# Reshaping an antibody Fv against a TfoX N-terminal domain-containing protein

The target was a TfoX N-terminal domain-containing protein from a Gemmatimonadota bacterium.

Target sequence: MGFLCLRVEEQFFATCDHRTGELMVKLPRERVQELIDGGSAHPFAPSGQVFREWALVPERDEQRWAGLMAEARSFMEGT

Starting Fv, numbered sequentially along each chain: VH: EVQLVESGGGLVQPGGSLRLSCAASGFTLSKFFLSWVRQAPGKGLEWVSVIDDEEDIAYADSVKGRFTISRHNSKNTLYLQMNSLRAEDTAVYYCARLQFDGAVWGQGTTVTVSS VL: DIVMTQSPSFLSASVGDRVTITCRASQGVSSLFLAWYQQKPGKAPKLLIYAADNLESGVPSRFSGSGSGTEFTLTISSLQPEDFATYYCQQYSFTPPITFGQGTKLEIK

Predicted structure:
Amino acid sequence: MGFLCLRVEEQFFATCDHRTGELMVKLPRERVQELIDGGSAHPFAPSGQVFREWALVPERDEQRWAGLMAEARSFMEGT
Amino acid sequence: EVQLVESGGGLVQPGGSLRLSCAASGFTLSKFFLSWVRQAPGKGLEWVSVIDDEEDIAYADSVKGRFTISRHNSKNTLYLQMNSLRAEDTAVYYCARLQFDGAVWGQGTTVTVSS
Amino acid sequence: DIVMTQSPSFLSASVGDRVTITCRASQGVSSLFLAWYQQKPGKAPKLLIYAADNLESGVPSRFSGSGSGTEFTLTISSLQPEDFATYYCQQYSFTPPITFGQGTKLEIK
Repeated sequence: MGFLCLRVEEQFFATCDHRTGELMVKLPRERVQELIDGGSAHPFAPSGQVFREWALVPERDEQRWAGLMAEARSFMEGT
Repeated sequence: EVQLVESGGGLVQPGGSLRLSCAASGFTLSKFFLSWVRQAPGKGLEWVSVIDDEEDIAYADSVKGRFTISRHNSKNTLYLQMNSLRAEDTAVYYCARLQFDGAVWGQGTTVTVSS
Repeated sequence: DIVMTQSPSFLSASVGDRVTITCRASQGVSSLFLAWYQQKPGKAPKLLIYAADNLESGVPSRFSGSGSGTEFTLTISSLQPEDFATYYCQQYSFTPPITFGQGTKLEIK
């Protein structure tokens, strides 16, 4: 199986598919904006409405993904 | 046990309004993506609206400007305010918690828009 | 917007048959965000397959999913009488956030 779904108390905060190289991760809105402005993530903007605490990271990078997932876990556990 | 229970459906005239409720139990509703999905008689499933924990909201084009999704956190309840109803809004309306690796659906509540 | 098109729209088959239903997306969809549902008359949809090929707990092993990109399939390896239902594929990643295929009604001969 080539994907993961990570949760804190049933609320997922990250999901990735190792087969396609995509990561979706929940982060503070300012951090999401930093990643988008820096060119390393895309906004999650269904129907044109931006969901401010979600980032789409299209390029596989295991170290970057691990770091982002750790940030997301910390955010979920008690910002 | 995780459950969603819809209510508030009924018969309403075109141009009328109706408010649907979806009571959640077994989880904190305000921490998840929550959706309304509808199904017209004999037709397929049509997504209507979604709200996340930050209250970022999206609507299907067919309902924008007429429907409003909201929630009441202390009641653990999701709402759909439907205004300017049309015959094509006639459907069973489902409340759903749709996640990448799981789904919870309510039983549905029926809205009939007819003169 | 992503359009999900199922084929066939209607299928009649016998108990014991192998049945394949196809879902095609108008543009690429991550298999992470692709699900299959079964719906029986008068009931809410039931999740069968998530992330394109993962079987939901409690779903019989005769159901399986496959595919990636723009084409996904649901297979029932040996059709049973209780499999009479309508089947939907669903994506929920991007634009719009949730899209269902138009459905495939499966009738047992």

All structures and changes in binding described here were computer predictions, not laboratory measurements.

## Round 1: VL P96S

With VL P96S, the complex was predicted to strengthen, and this design became the baseline. The proline in CDR-L3 had only grazed target loop residues P46 and S47, and the serine made similarly light contact, extending to A45.

The more telling changes were nearby. VL F94 gained a backbone-to-backbone hydrogen bond with target A45, while VL P97 lost its contact with P46. Removing the proline ring may have let CDR-L3 settle against the target's main chain.

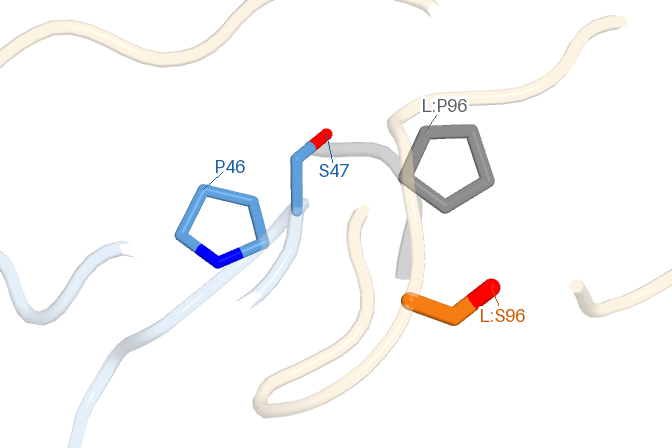
VL P96S beside target P46 and S47, with the old side chain in gray, the new one in orange and target residues in blue. Each close-up shows one of several predicted models, with close polar atoms joined by dashes; only those that persist from model to model count as bonds in the text.

## Round 2: VL S31G

Set against the baseline, VL S31G came out equivalent in the prediction and was not kept. The CDR-L1 serine had brushed target T20 and E22, and glycine made no consistent contact. The hydroxyl was apparently contributing little.

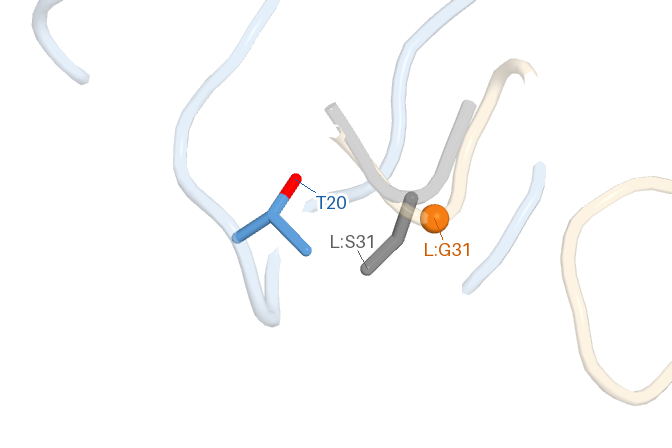
VL S31G near target T20.

## Round 3: VH D52T and VL Y92F

A design carrying VH D52T and VL Y92F was expected to fall behind the baseline, so neither swap was retained. In CDR-H2, threonine lay against target F51 as the aspartate had. In CDR-L3, the tyrosine had made no lasting contact, whereas phenylalanine reached target F44. Elsewhere, VH D101 lost touch with target F3.

These contacts did not clearly explain the decline. Either lost polar group might have helped to organize the Fv's own loops, but the pairing left that unresolved.

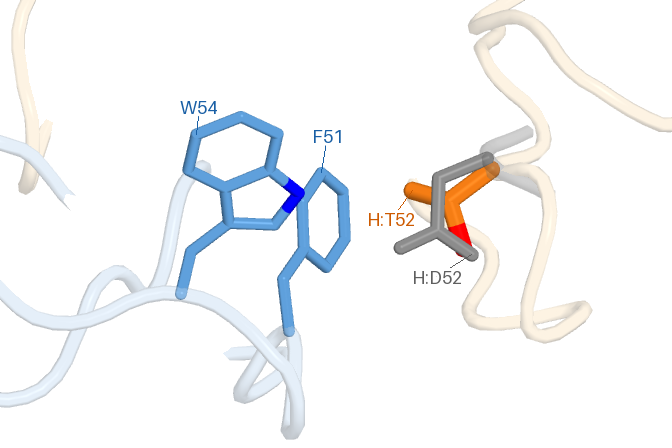
VH D52T with target F51 and W54.

## Round 4: VH D56Q and VL Y50E

The variant with VH D56Q and VL Y50E was dropped, with weaker predicted binding. VH D56 in CDR-H2 had rested against target F51 and R52, engaging the arginine through both a salt bridge and a hydrogen bond to its backbone. Glutamine kept the F51 contact and the hydrogen bond but gave up the salt bridge and the packing against R52. At framework position VL 50, glutamate still touched target F3, though a carboxylate is a poorer partner for a phenyl ring than tyrosine is.

VH E54 also lost its salt bridge to target R29, and new contacts from VH T28 and K31 to target E10 did not compensate. Either swap could have been responsible.

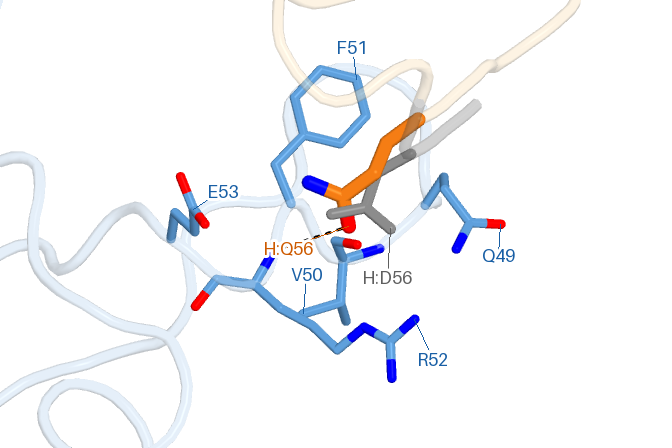
VH D56Q beside the target segment from Q49 to E53.

## Round 5: VL D53Y

The Fv bearing VL D53Y was predicted to hold the target about as well as the baseline, which stayed unchanged. The CDR-L2 aspartate had formed a salt bridge with target R19, and tyrosine leaned against that arginine instead. Arginine can pair with either a carboxylate or an aromatic face, so this was plausibly an even trade.

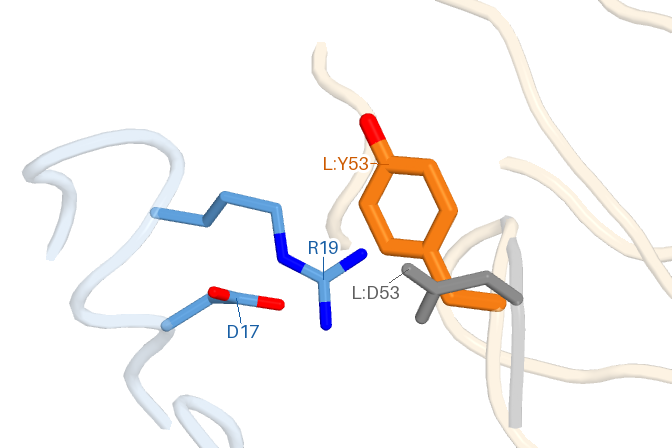
VL D53Y near target D17 and R19.

## Round 6: VH Q99M

Owing to VH Q99M, the modelled complex tightened, and the swap joined the baseline. The CDR-H3 glutamine had sat against target F12, whereas methionine only skimmed M24. The new contacts appeared in CDR-H1, where VH T28 hydrogen-bonded to target E10 and VH K31 settled against the same residue.

Methionine's own contacts did not account for the gain. A flexible, nonpolar side chain may have suited the hydrophobic strand surface better than an amide, letting the heavy chain seat differently. The E10 contacts were no guarantee by themselves, having also appeared in round 4.

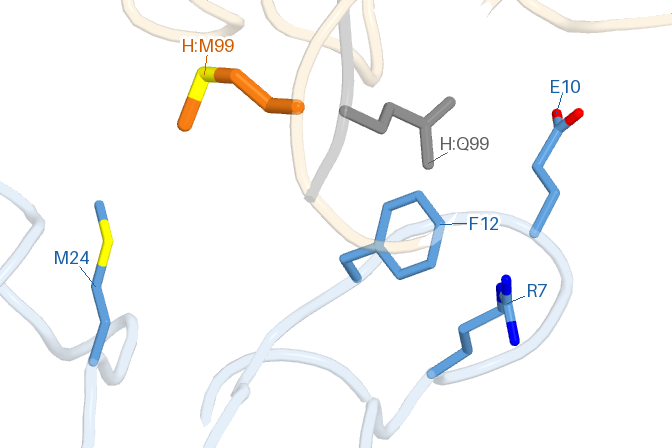
VH Q99M with target R7, E10, F12 and M24.

## Round 7: VH F33L and VH F100M

Compared with the baseline, VH F33L plus VH F100M was computed to be far worse, and both were discarded. VH F33 in CDR-H1 had spanned target F44, F51 and W54, but leucine reached only F51. VH F100 in CDR-H3 had covered target C5, F12, T15 and W54. Methionine kept most of these and added F3, but lost W54. The VH T28 and K31 contacts with target E10 also disappeared.

Both swaps took a ring away from target W54. This suggested that the aromatic patch needed broad, flat partners rather than just nonpolar ones, although the cost could not be divided between the swaps.

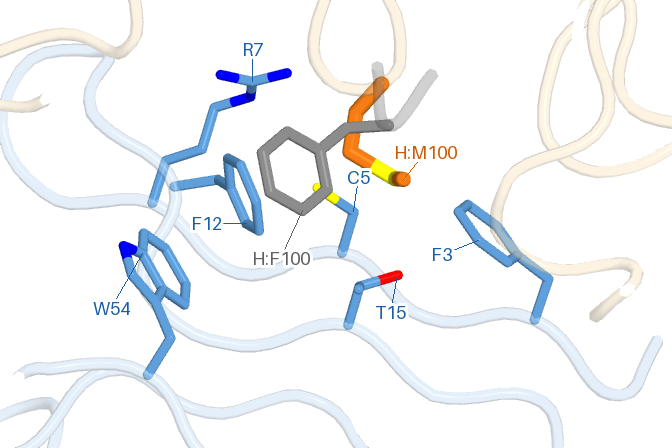
VH F100M among target F3, C5, R7, F12, T15 and W54.

## Round 8: VL F33I and VL S96T

With VL F33I and VL S96T together, the prediction fell far behind the baseline, and the pair was set aside. VL F33 in CDR-L1 had lain against target M24, whereas the shorter, branched isoleucine found no stable partner. Threonine at VL 96 grazed target P46 and S47 much as serine had. The heavy chain gained hydrogen bonds elsewhere but again lost the VH T28 and K31 contacts with target E10.

The missing ring was the more obvious suspect, though an effect of threonine on the shape of CDR-L3 could not be excluded.

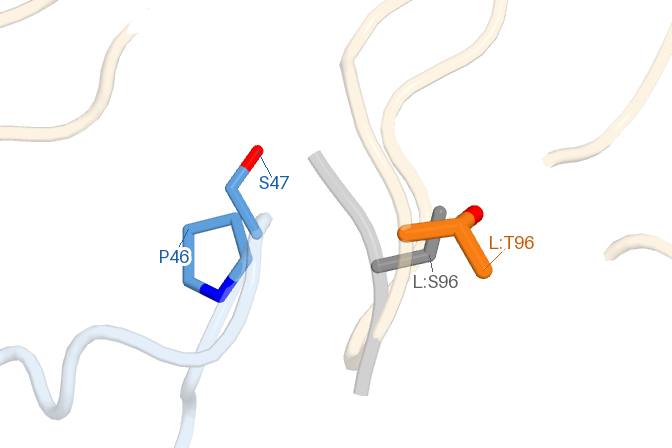
VL S96T beside target P46 and S47.

## Round 9: VH E54A and VL I98W

The variant combining VH E54A and VL I98W was a keeper, predicted to bind better and adopted as the baseline. VH E54 in CDR-H2 had made a salt bridge to R29 on a target helix, but it also sat close to the like charge of target E53. Alanine gave up both the attraction and the repulsion while still touching E53.

In CDR-L3, VL I98 had made no regular contact, and the larger tryptophan reached target F44 and P46. VH M99 also picked up target M24 and F44, and VH F33 gained M24. Charge relief and fuller hydrophobic packing were both reasonable explanations, and neither was tested alone.

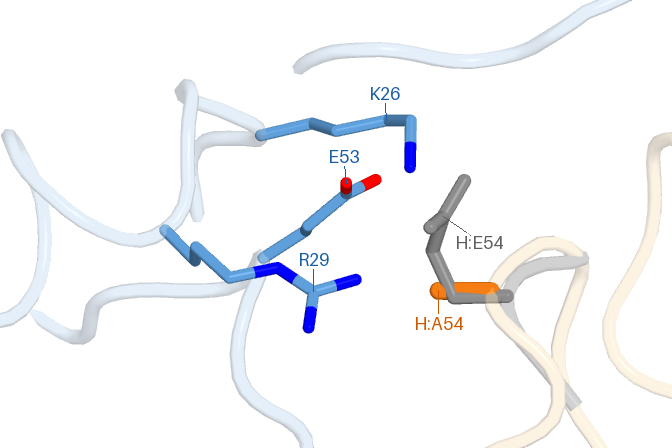
VH E54A near target K26, R29 and E53.

## Round 10: VH F33W and VL F94G

The Fv bearing VH F33W and VL F94G was expected to grip the target better than the baseline, and it took over that role. Tryptophan at VH 33 met the same target residues as phenylalanine had, namely M24, F44, F51 and W54, but offered a larger face. VH D53 gained a hydrogen bond and packing with target W54, and was no longer close to target E53.

Glycine at VL 94 surrendered contacts with target F44 and L56 yet kept the backbone hydrogen bond to A45. One reading was that adding bulk on one side of F44 and removing it on the other improved the fit. A benefit from tryptophan would agree with leucine's showing in round 7, but both rounds involved paired swaps.

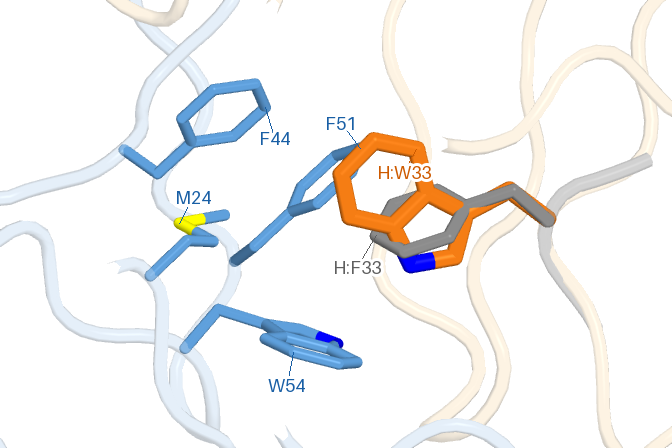
VH F33W against target M24, F44, F51 and W54.

## Round 11: VH A58Y and VL G94E

With VH A58Y and VL G94E, the complex weakened in the model, so the baseline stood. Alanine in CDR-H2 had touched target P46, and tyrosine added Q49 and F51. Glutamate at VL 94 retained the A45 hydrogen bond and reached target F44 and L56. Meanwhile, VH V50 lost target F51, VH D56 lost target V50, and the backbone hydrogen bond of VH Y59 moved from target S47 to Q49.

Larger side chains thus made more contacts of their own without helping. Glutamate may have paid for bringing charge to a nonpolar surface, or tyrosine may have displaced the target loop.

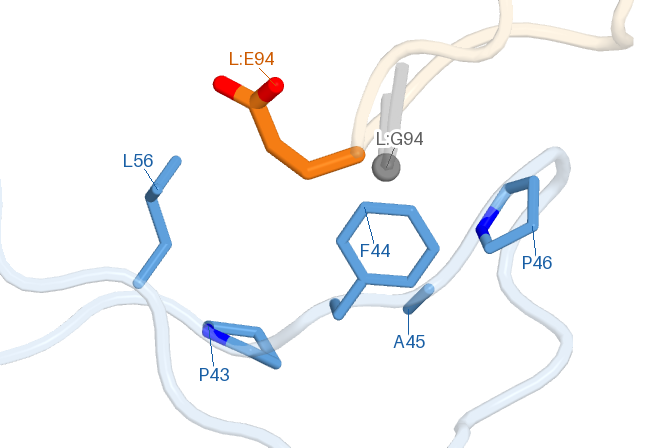
VL G94E beside target P43, F44, A45, P46 and L56.

## Round 12: VL F33Y

Relative to the baseline, VL F33Y was predicted to be worse and was rejected. By this stage the phenylalanine contacted target M24, F44 and L56. Tyrosine kept F44 and gained packing and a hydrogen bond with target E22, but lost M24 and L56. In the heavy chain, VH D53 and M99 lost their packing against target W54, and VH F100 lost C5.

The hydroxyl seemed to draw the ring toward a polar partner and away from its hydrophobic seat. Together with round 8, this pointed to a preference for a plain phenyl ring here.

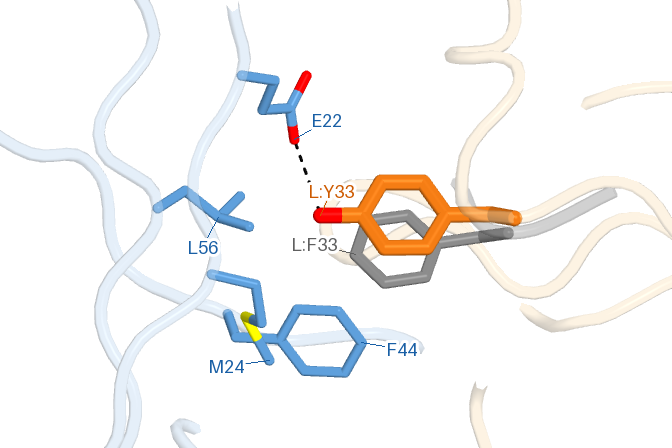
VL F33Y with target E22, M24, F44 and L56.

## Round 13: VL S93V

VL S93V was expected to come out level with the baseline and was not carried forward. Serine and valine at this CDR-L3 position both made only glancing contact with target F44 and P46. The added hydrophobicity probably lay too far from them to matter.

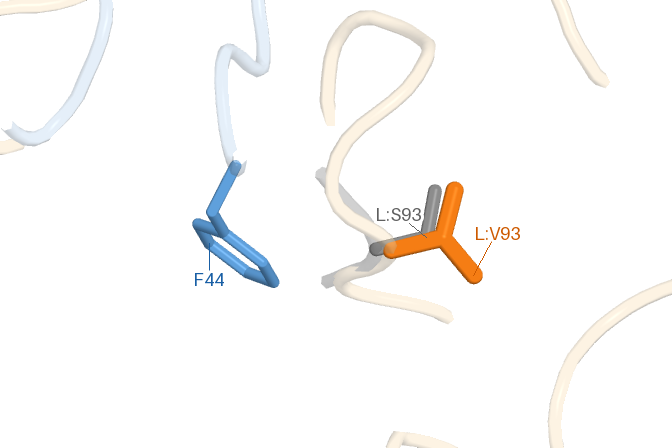
VL S93V near target F44.

## Round 14: VH Y59H and VL D53F

The variant with VH Y59H and VL D53F brought no predicted gain or loss, leaving the baseline in place. VH 59 in CDR-H2 bonded to target S47 through its backbone, which histidine did just as tyrosine had. Phenylalanine at VL 53 exchanged the salt bridge with target R19 for nonpolar contact and removed a like charge near target D17. As in round 5, a ring appeared to be an acceptable substitute there, but no better.

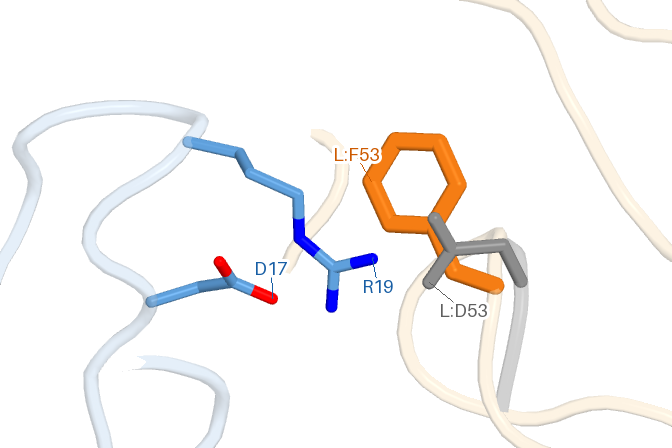
VL D53F near target D17 and R19.

## Round 15: VH D53N

The Fv bearing VH D53N was predicted to hold the target less well than the baseline, and the aspartate stayed. In CDR-H2 it had formed a salt bridge with target K26, hydrogen-bonded to Q11 and W54, and nestled against W54. Asparagine kept the W54 hydrogen bond and found another to target E53, but lost the rest. The VH T28 and K31 contacts with target E10 went too.

Because the two side chains are nearly the same shape, this single swap argued that the negative charge itself mattered.

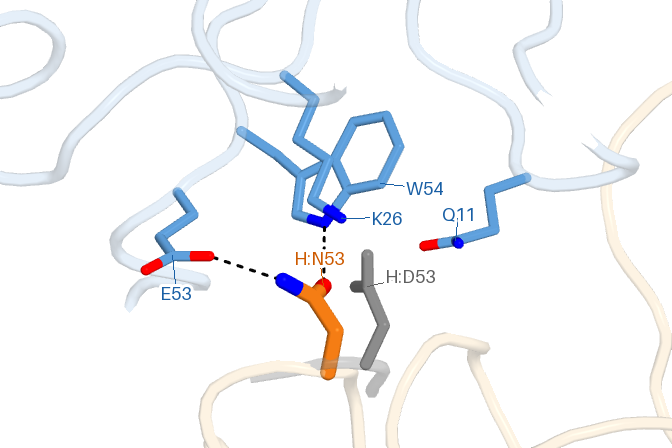
VH D53N with target Q11, K26, E53 and W54.

## The resulting design

The best design overall came from round 10 and carried VH F33W, E54A and Q99M with VL F94G, P96S and I98W. Its predicted binding was far better than that of the starting Fv, and its interface was modelled with confidence.

Final Fv: VH: EVQLVESGGGLVQPGGSLRLSCAASGFTLSKFWLSWVRQAPGKGLEWVSVIDDAEDIAYADSVKGRFTISRHNSKNTLYLQMNSLRAEDTAVYYCARLMFDGAVWGQGTTVTVSS VL: DIVMTQSPSFLSASVGDRVTITCRASQGVSSLFLAWYQQKPGKAPKLLIYAADNLESGVPSRFSGSGSGTEFTLTISSLQPEDFATYYCQQYSGTSPWTFGQGTKLEIK

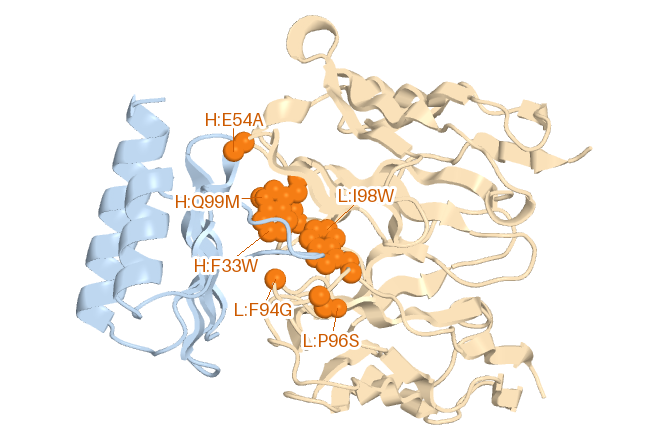
The whole final complex, with the target in pale blue, the Fv in pale orange and the side chains that differ from the start as orange spheres.

## What this target wants from a binder

Above all, the predictions favored aromatic coverage of the target's hydrophobic face. VH W33 covered target M24, F44, F51 and W54, while VH F100 extended across C5, F12 and T15, with a nonpolar methionine beside it at VH 99. VL F33 met target M24, F44 and L56, and VL W98 met F44 and P46. Of these, only VH M99 and VL F33 were examined by single swaps.

Around that core, they favored selected charges. The clearest was VH D53 opposite target K26. VH D56 opposite R52 had less direct support, and VH D101 paired with R7 but was never varied. The best design also had a small neutral residue at VH 54, beside target E53, and small residues at VL 94 and 96, where CDR-L3 met the target loop backbone to backbone at A45. The swaps tried at VL 31, VL 53, VL 93 and VH 59 made little predicted difference.

The predictions argued against replacing the central rings with aliphatic side chains, adding a hydroxyl at VL 33 or neutralizing VH D53. They also disfavored combining a bulky VH 58 with an acidic VL 94. An extra contact was a poor bargain when it came at the expense of the packing already in place.